Nanobody variants against a bacterial Rieske (2Fe-2S) protein

The site on this bacterial Rieske (2Fe-2S) protein posed a mixed chemical problem. Leucine, methionine and valine side chains offered nonpolar surface, but they lay among glycines, polar loops and charged residues. A binder had to cover the greasy parts while compensating any polar groups that it cut off from water.

Target sequence: MTELPVRTFRAVEPIADDTVVPYYFSDRKIRVSIARVGGRLYAFDDLCTCGDQSCPLSGGLLTGRTVMCQCHGSRYDVTNGAVVNGPAVKPLKVYEVQDRDSEIAIRL

Starting nanobody: QWQLVESGGGLVQAGGSLRLSCTASGFTGGLYMMGWYRQTAGNEREWVAFINRAGSTGYADSVKGRFTISRDNAKNTVYLQMNSLKPEDTAVYYCAASVPVNRRKYRYKMYWGQGTPVTVSS

Here is the predicted structure of the unmutated complex.
């Protein structure tokens, strides 16, 4: 079995539509951003894949389902992690995420 | 209080030029990543150009070679020089910025300007 566990946590504030909010998971030492687009949640690595720099996508610009990295302007589709434009060439890692009443459920 | 104000839009003939400005006020740490977007009726906002704090730039394919983004950090202002304008460049142009609220918590806030209309007539 290689399926990762689902975990739940309470967001301090609800994730508003058209926003990106990062969460750090200390046991996995990763920061994951969660965006709400069209009422649905999408989760992806907060670290941009645009070369040699560590760039938080939560610090970029979300427009529709596309997030733009602040370092070099690479853009990604948050629904599947695909690169929309470079200079990045590698897609984002995406995570299963569900909105529950007062909690967020994420597989990682 | 953070504000972004665009100016410089208007009516211009095809082949002409316009220079848009976006001035940021309320920024205590200087300008961060900023971008220009544009929107036509019935469509989503389209990315046009970006500039980061270090001065690196990028452009959408549809405007490369015709548009130039630049910044004046002393004035907290970003410019979009639009040359060789075409009727398809007609849109409302929006300035956007992402600024840190708390760098240790990786918290940023995105701001949009009110938009400045550009009409390119044939």
């Amino acid at each position: 079995m290689t399926e990762l566990p689902v975990r739940t946590f309470r967001a301090v504030e609800p994730i508003a539509d058209d926003t990106v909010v990062p969460y750090y998971f200390s046991d996995r030492k990763i920061r994951v951003s969660i965006a709400r687009v069209g009422g649905r949640l999408y989760a992806f690595d907060d670290l941009c894949t645009c070369g040699d720099q560590s760039c938080p996508l939560s610090g970029g610009l979300l427009t529709g389902r596309t997030v733009m990295c602040q370092c070099h302007g690479s853009r990604y589709d948050v629904t599947n992690g695909a690169v929309v434009n470079g200079p990045a060439v590698k897609p984002l890692k995406v995570y299963e995420v569900q909105d529950r009443d007062s909690e967020i459920a994420i597989r990682l | 209080q953070w504000q972004l104000v665009e100016s410089g839009g208007g009516l211009v003939q095809a082949g002409g030029s316009l220079r848009l400005s976006c001035t940021a006020s309320g920024f205590t740490g200087g300008l961060y990543m900023m971008g220009w977007y544009r929107q036509t009726a019935g469509n989503e906002r389209e990315w046009v150009a970006f500039i980061n704090r270090a001065g690196s730039t990028g452009y959408a394919d549809s405007v490369k070679g015709r548009f130039t983004i630049s910044r004046d950090n002393a004035k907290n202002t970003v410019y979009l020089q639009m040359n060789s304008l075409k009727p398809e460049d007609t849109a409302v142009y929006y300035c956007a910025a992402s600024v840190p609220v708390n760098r240790r918590k990786y918290r940023y806030k995105m701001y949009w300007g009110q938009g400045t209309p550009v009409t390119v007539s044939s």

All structures and outcomes here were computed, and none was measured at the bench. Residues are numbered sequentially along each chain, not by an antibody scheme.

In the starting design, which served as the first lead, binder Met33 in CDR1 lay against target Leu61, Met68, Cys69 and Gln70. Binder Trp47 and Phe50 also met target Met68, while CDR3 reached target Arg31 and the stretch from Pro56 to Leu62.

1. S98A/Y106G weakened the modelled interaction. In the current lead's CDR3, Ser98 hydrogen-bonded to the backbone of target Gly59, and Tyr106 rested on target Arg31. The edits removed a hydroxyl and an aromatic ring, and the mutant could not be placed reliably on the target. Either loss could have been responsible.

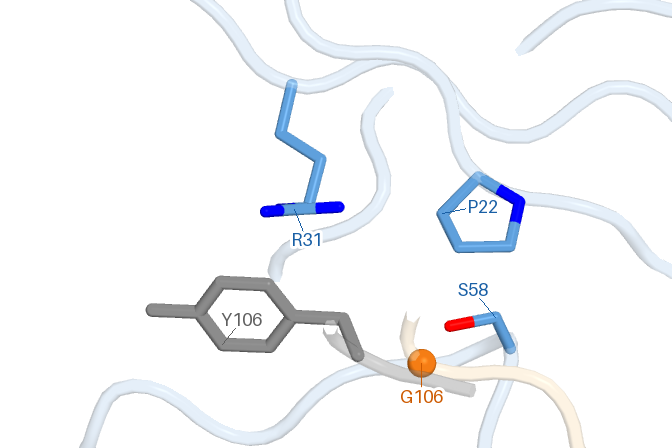
Y106G near target Pro22, Arg31 and Ser58, with the old side chain gray, the new residue orange and the target's residues blue. The close-ups each come from a single predicted structure, whose polar contacts are dashed; the text goes by what most predictions agree on, which may be fewer bonds.

2. Y106P also underperformed the starting design in silico. Proline took away the ring that had lain against target Arg31, and no dependable binding geometry emerged. Because proline also restricts the backbone and lacks an amide hydrogen, the cost may have come from loop shape as well as lost packing.

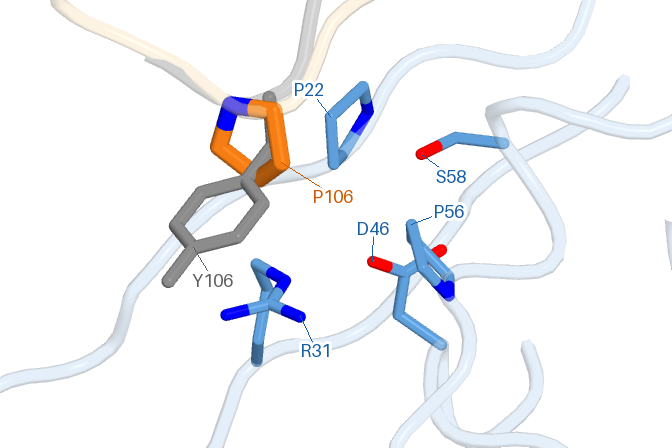
Y106P with target Pro22, Arg31, Asp46, Pro56 and Ser58.

3. With G35S/F50Y, predicted binding was much weaker. Binder Phe50 in CDR2 had covered target Met68, Cys71, His72 and Gly73, while Gly35 in CDR1 only grazed target Leu61. Each edit added a hydroxyl and some bulk where there may have been little room, although the mutant's placement was too uncertain to confirm crowding.

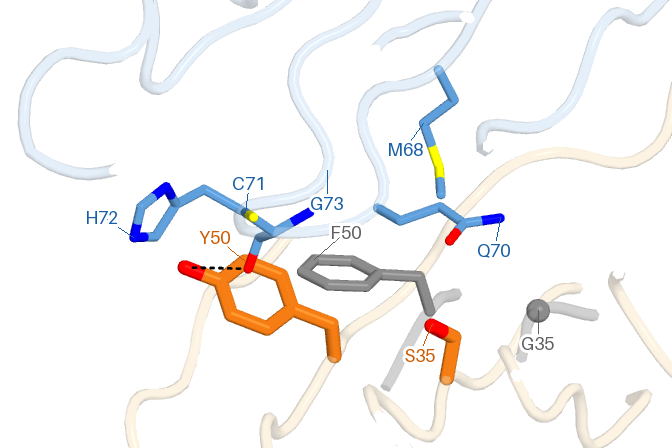
G35S/F50Y with target Met68, Gln70, Cys71, His72 and Gly73.

4. Y32S made the modelled interaction much stronger, and this mutant became the current lead. Tyr32 in CDR1 had made no persistent contact, whereas serine hydrogen-bonded to target Gln70 and the backbone of target Gly59. Binder Trp112, in the framework, also settled against target Thr63. The short side chain probably put a hydroxyl where the long tyrosine could not.

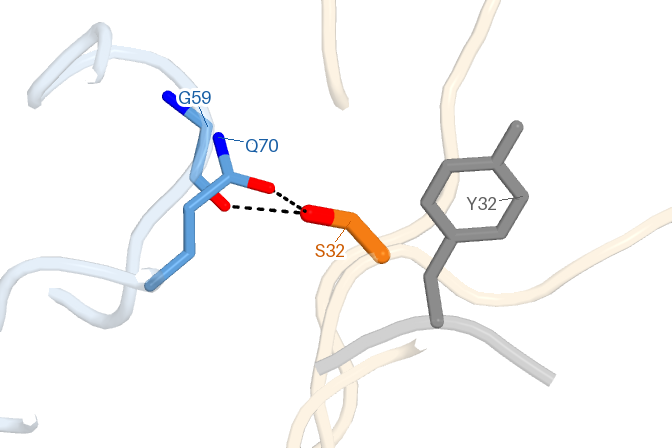
Y32S with target Gly59 and Gln70.

5. A97G, made on the new lead, was computed to be strongly unfavorable. This CDR3 position only brushed target Leu61 before and after. Elsewhere, binder Ser32 and Asn52 lost their hydrogen bonds to the backbones of target Gly59 and Gln70, respectively, though binder Ala96 gained contact with target Leu61. Glycine may have loosened the base of CDR3 and disturbed the neighboring loops.

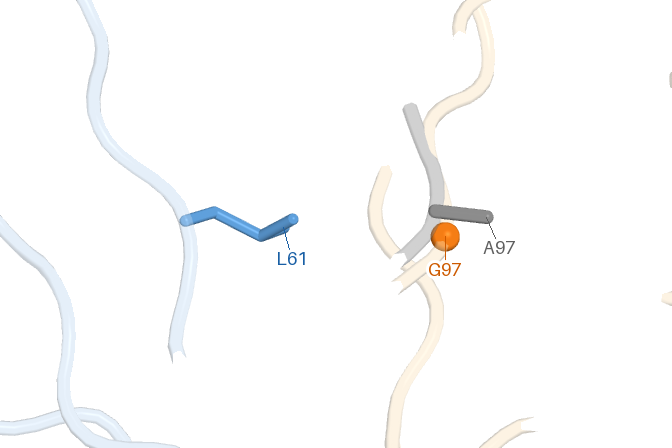
A97G with target Leu61.

6. S98Q sharply weakened predicted binding. In the current lead, binder Ser98 hydrogen-bonded to the backbones of target Gly59 and Gly60; with glutamine, the complex had no well-defined arrangement. Glutamine is also polar, so its length was the likelier problem against a stretch of target with no side chains.

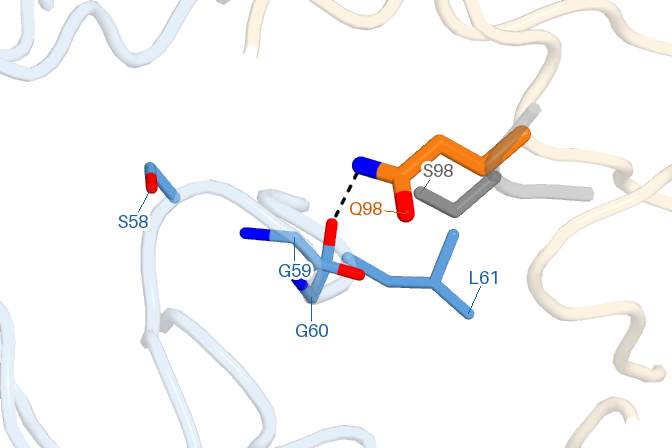
S98Q with target Ser58, Gly59, Gly60 and Leu61.

7. F50E/Y106F fell far below the current lead in silico. Binder Phe50 had covered target Met68, His72 and Gly73, and binder Tyr106 had lain on target Arg31 and Pro56, its backbone bonded to target Ser58. The mutant's contacts could not be assigned. A carboxylate beside methionine seemed more disruptive than a missing hydroxyl, but the edits were not separated.

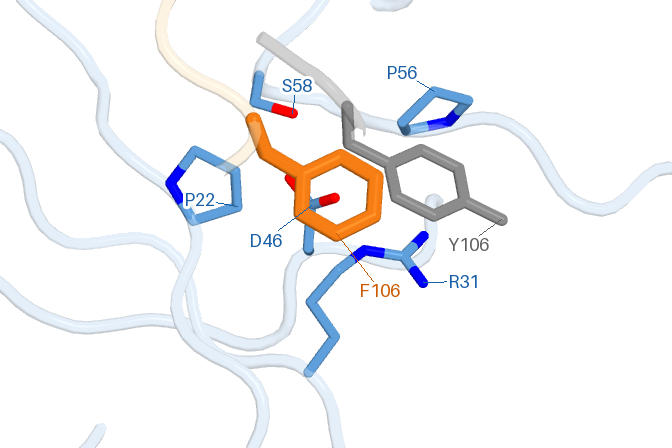
Y106F, laid onto the earlier design's pose, with target Pro22, Arg31, Asp46, Pro56 and Ser58.

8. S98A/Y106G, now on the Ser32 background, left the modelled interaction much weaker. The edits removed the serine hydroxyl beside target Gly59 and Gly60 and the ring against target Arg31 and Pro56. Again no reliable complex emerged, suggesting that binder Ser32 could not make up for the combined loss.

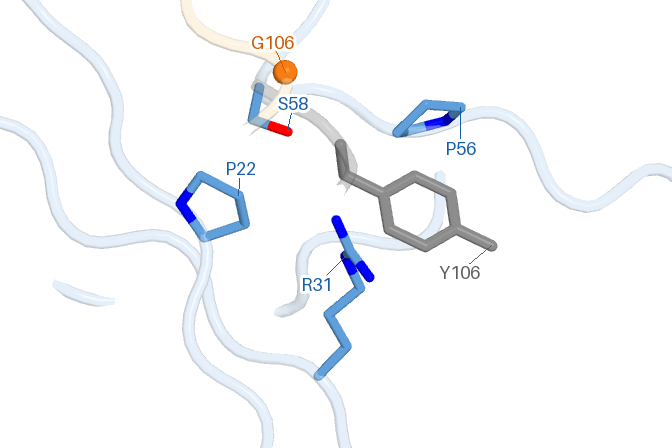
Y106G with target Pro22, Arg31, Pro56 and Ser58.

9. M33H/M34V was computed to be highly unfavorable. In CDR1, Met33 had spanned target Gly60, Leu61, Met68, Cys69 and Gln70, while binder Met34 hardly reached target Leu61. The mutant found no convincing position. A rigid, polar imidazole plausibly suited this patch less than flexible methionine, though the branched valine could also have altered the loop.

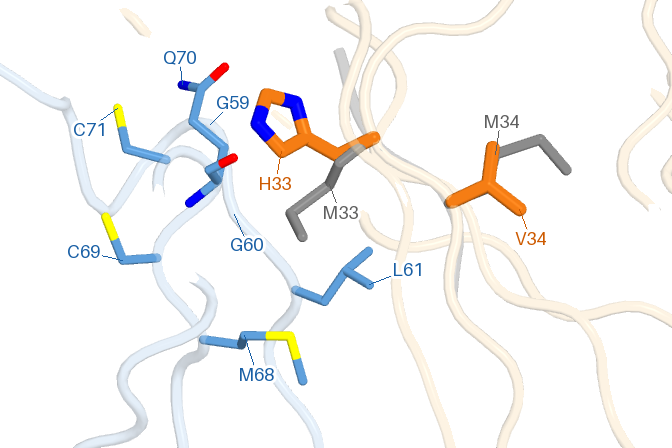
M33H/M34V, superposed on the earlier design's pose, with target Gly59, Gly60, Leu61 and Met68 through Cys71.

10. Predicted binding dropped steeply with M34V/M110F. In CDR3, Phe110 kept methionine's contacts with target Leu61 and Leu62 and added Val20 and Gly60, while binder Val34 made no lasting contact. However, binder Ser32 lost its bond to target Gly59, and binder Met33 left target Cys69. Either edit may have shifted CDR1, at a cost that the extra packing did not repay.

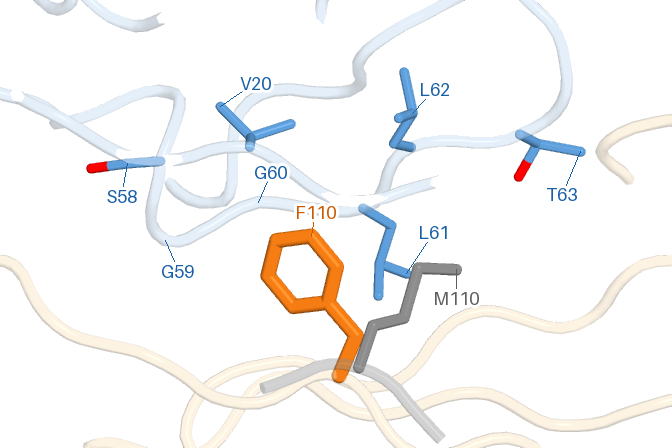
M110F with target Val20 and Ser58 through Thr63.

11. K105D/M110T outperformed the current lead in silico, and both edits were carried forward with Y32S. Binder Met110 had simply leaned on target Leu61 and Leu62. Threonine stayed against Leu62, hydrogen-bonded to its backbone, and paired main chain to main chain with target Asp18. Binder Asp105 lay against target Val21, whereas lysine had only skimmed target Pro22.

The rest of CDR3 shifted too. Binder Tyr106 left target Arg31, Pro56 and Ser58 for Pro22, binder Asn102 bonded to target Glu13, and binder Arg104 met target Val12. The gain may have come from this reseating along the target's strand and adjoining loop, which could not be credited to either edit alone.

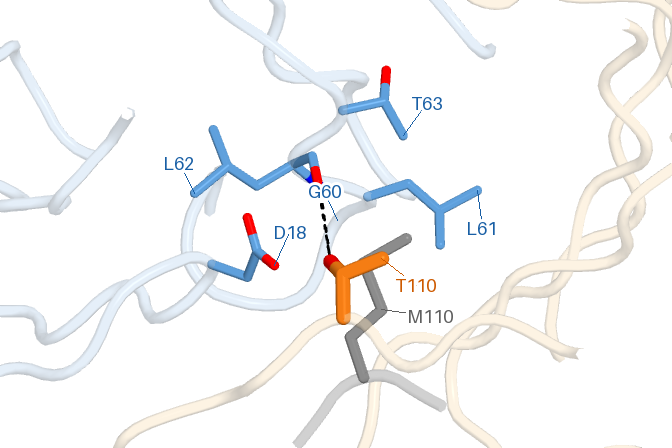
M110T with target Asp18, Gly60, Leu61, Leu62 and Thr63.

12. With A97W/Y108H the modelled interaction grew stronger, and the mutant became the current lead. In CDR3, His108 kept tyrosine's main-chain pairing with target Val20 and its contact with Gly59, and it hydrogen-bonded to the backbone of target Ser58, where tyrosine had only packed. Binder Ser98 traded its bond to target Gly59 for contact with Leu61. The new polar contact may have helped. Binder Trp97, like alanine, scarcely touched target Leu61, so its contacts did not reveal its share.

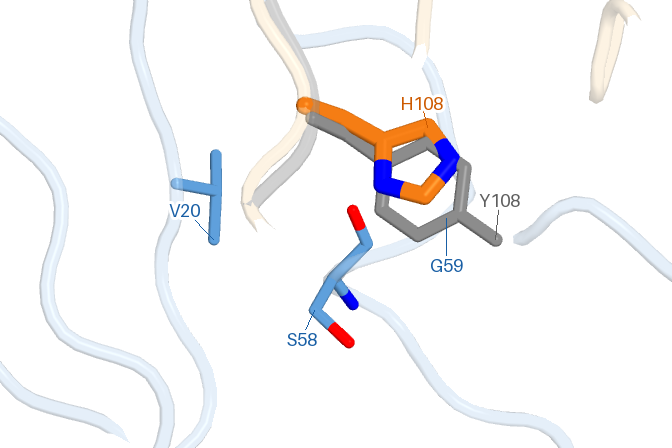
Y108H with target Val20, Ser58 and Gly59.

13. M33H/F50H underperformed by a wide margin in silico. Binder His33 gained a hydrogen bond to the backbone of target Leu61 but lost methionine's contact with Cys69. Binder His50 kept target Met68 and Gly73 but no longer reached His72, and binder Asn52 lost its bond to target Cys71. Burying polar rings around target Met68 probably cost more than the new hydrogen bonding returned.

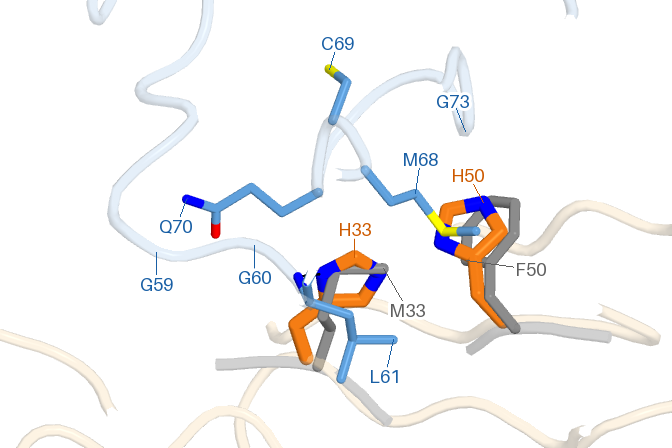
M33H/F50H with target Gly59, Gly60, Leu61, Met68, Cys69, Gln70 and Gly73.

14. M33F/T110S gave much weaker predicted binding. Binder Ser110 preserved threonine's contacts with target Asp18 and Leu62. Binder Phe33 held target Leu61, Met68 and Gln70 but lost Gly60 and Cys69. This suggested that a flat ring followed the surface less well than methionine, although the missing threonine methyl could also have mattered.

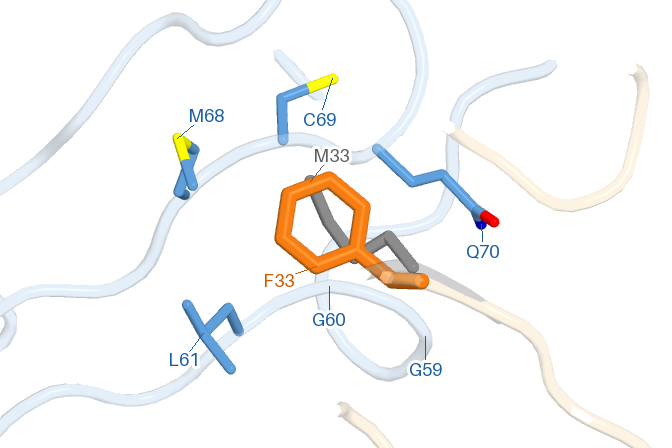
M33F with target Gly59, Gly60, Leu61, Met68, Cys69 and Gln70.

15. S98R/H108D was computed to be very unfavorable. Binder Arg98 kept serine's contacts and added target Gly59 and a bond to the Ser58 backbone. Binder Asp108, however, lost histidine's bonds to target Val20 and Ser58 and made only glancing contact. Binder Asn102 and Asp105 also let go of target Glu13 and Val21. Arginine may have displaced its neighbor, or aspartate may have been a poor partner for backbone carbonyls.

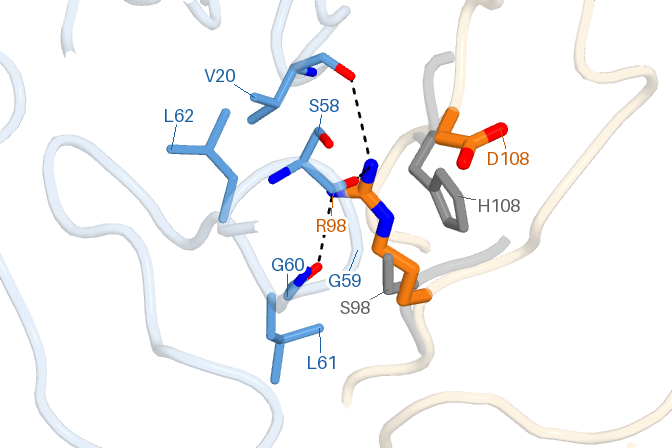
S98R/H108D with target Val20 and Ser58 through Leu62.

16. The modelled interaction became far weaker with S98V/T110A. Binder Val98 touched target Gly59 and Leu61 without serine's bond to Gly60, and binder Ala110 lost the bonds to target Asp18 and Leu62. Binder Tyr106 returned to target Arg31, Pro56 and Ser58, while binder Met33 slipped off target Leu61 and Cys69. The hydroxyls had apparently helped to hold CDR3 in its newer seat.

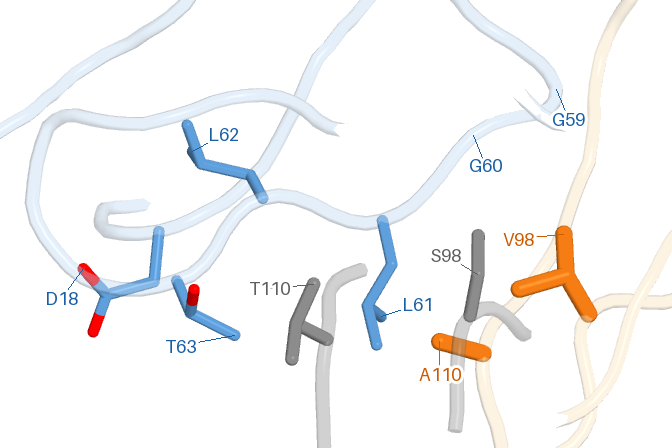
S98V/T110A with target Asp18 and Gly59 through Thr63.

17. M33Y/Y106Q greatly weakened predicted binding. Binder Gln106 still rested on target Pro22, as tyrosine had. Binder Tyr33, like phenylalanine before it, kept target Leu61, Met68 and Gln70 but lost Gly60 and Cys69. The recurring pattern pointed to a poor fit for rings at position 33, without excluding a cost at 106.

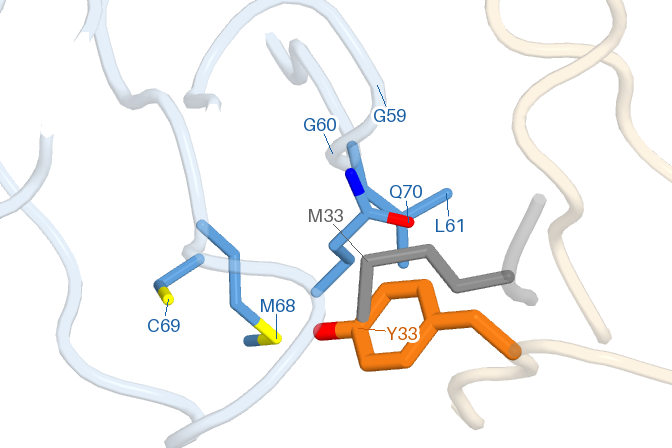
M33Y with target Gly59, Gly60, Leu61, Met68, Cys69 and Gln70.

18. H108N left predicted binding essentially unchanged, and the current lead kept histidine. Binder Asn108 retained the main-chain pairing with target Val20 and the bond to the Ser58 backbone, giving up only the packing against Gly59. Hydrogen bonding therefore seemed to matter more here than the ring.

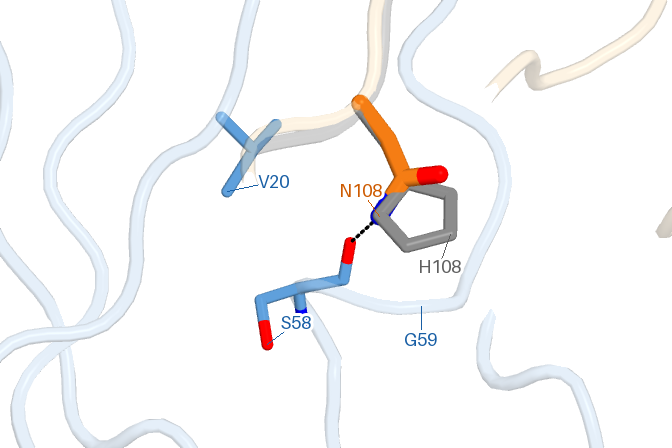
H108N with target Val20, Ser58 and Gly59.

The best design overall was mutant 12, which carried Y32S/A97W/K105D/Y108H/M110T. Its interface was modelled with confidence, and its predicted binding was much stronger than that of the start.

Final sequence: QWQLVESGGGLVQAGGSLRLSCTASGFTGGLSMMGWYRQTAGNEREWVAFINRAGSTGYADSVKGRFTISRDNAKNTVYLQMNSLKPEDTAVYYCAWSVPVNRRDYRHKTYWGQGTPVTVSS

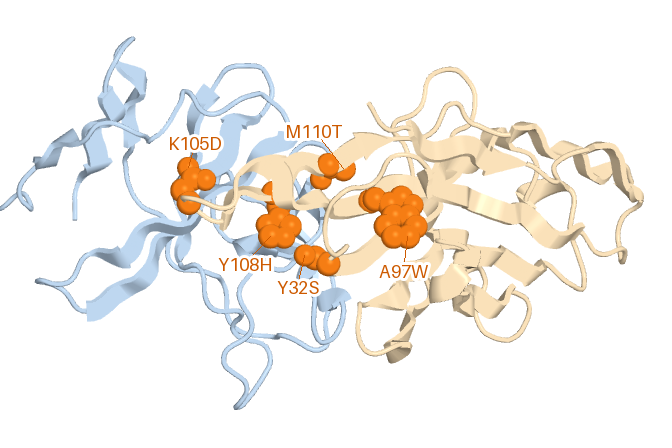
The whole final complex, with the target pale blue, the binder pale orange and the side chains that differ from the start as orange spheres.

The predictions favored a nonpolar center over target Leu61 and Met68, built from flexible Met33 and aromatic Trp47 and Phe50 on the binder. Beside it, binder Tyr37 and Trp112 covered target Thr63. Around this center they favored compact polar residues that bonded to the target's backbone: binder Asn52 to Gln70 and Cys71, binder Ser98 to Gly60, binder His108 or Asn108 to Ser58, and binder Thr110 to Leu62. The CDR3 main chain paired with target Asp18 and Val20, while binder residues 102 and 104 to 107 extended the interface toward target Val12, Glu13, Val21 and Pro22. Serine was strongly preferred to tyrosine at binder position 32, although it was not among the final design's main contacts.

The predictions disfavored glycine at binder position 97, glutamine at 98 and proline at 106, each tested alone. Paired edits argued less directly against rings at 33, polar replacements at 50, aspartate at 108 and loss of the hydroxyls at 98 and 110. Added contacts did not improve predicted binding when CDR1 loosened or CDR3 lost its pairing with the target's strand.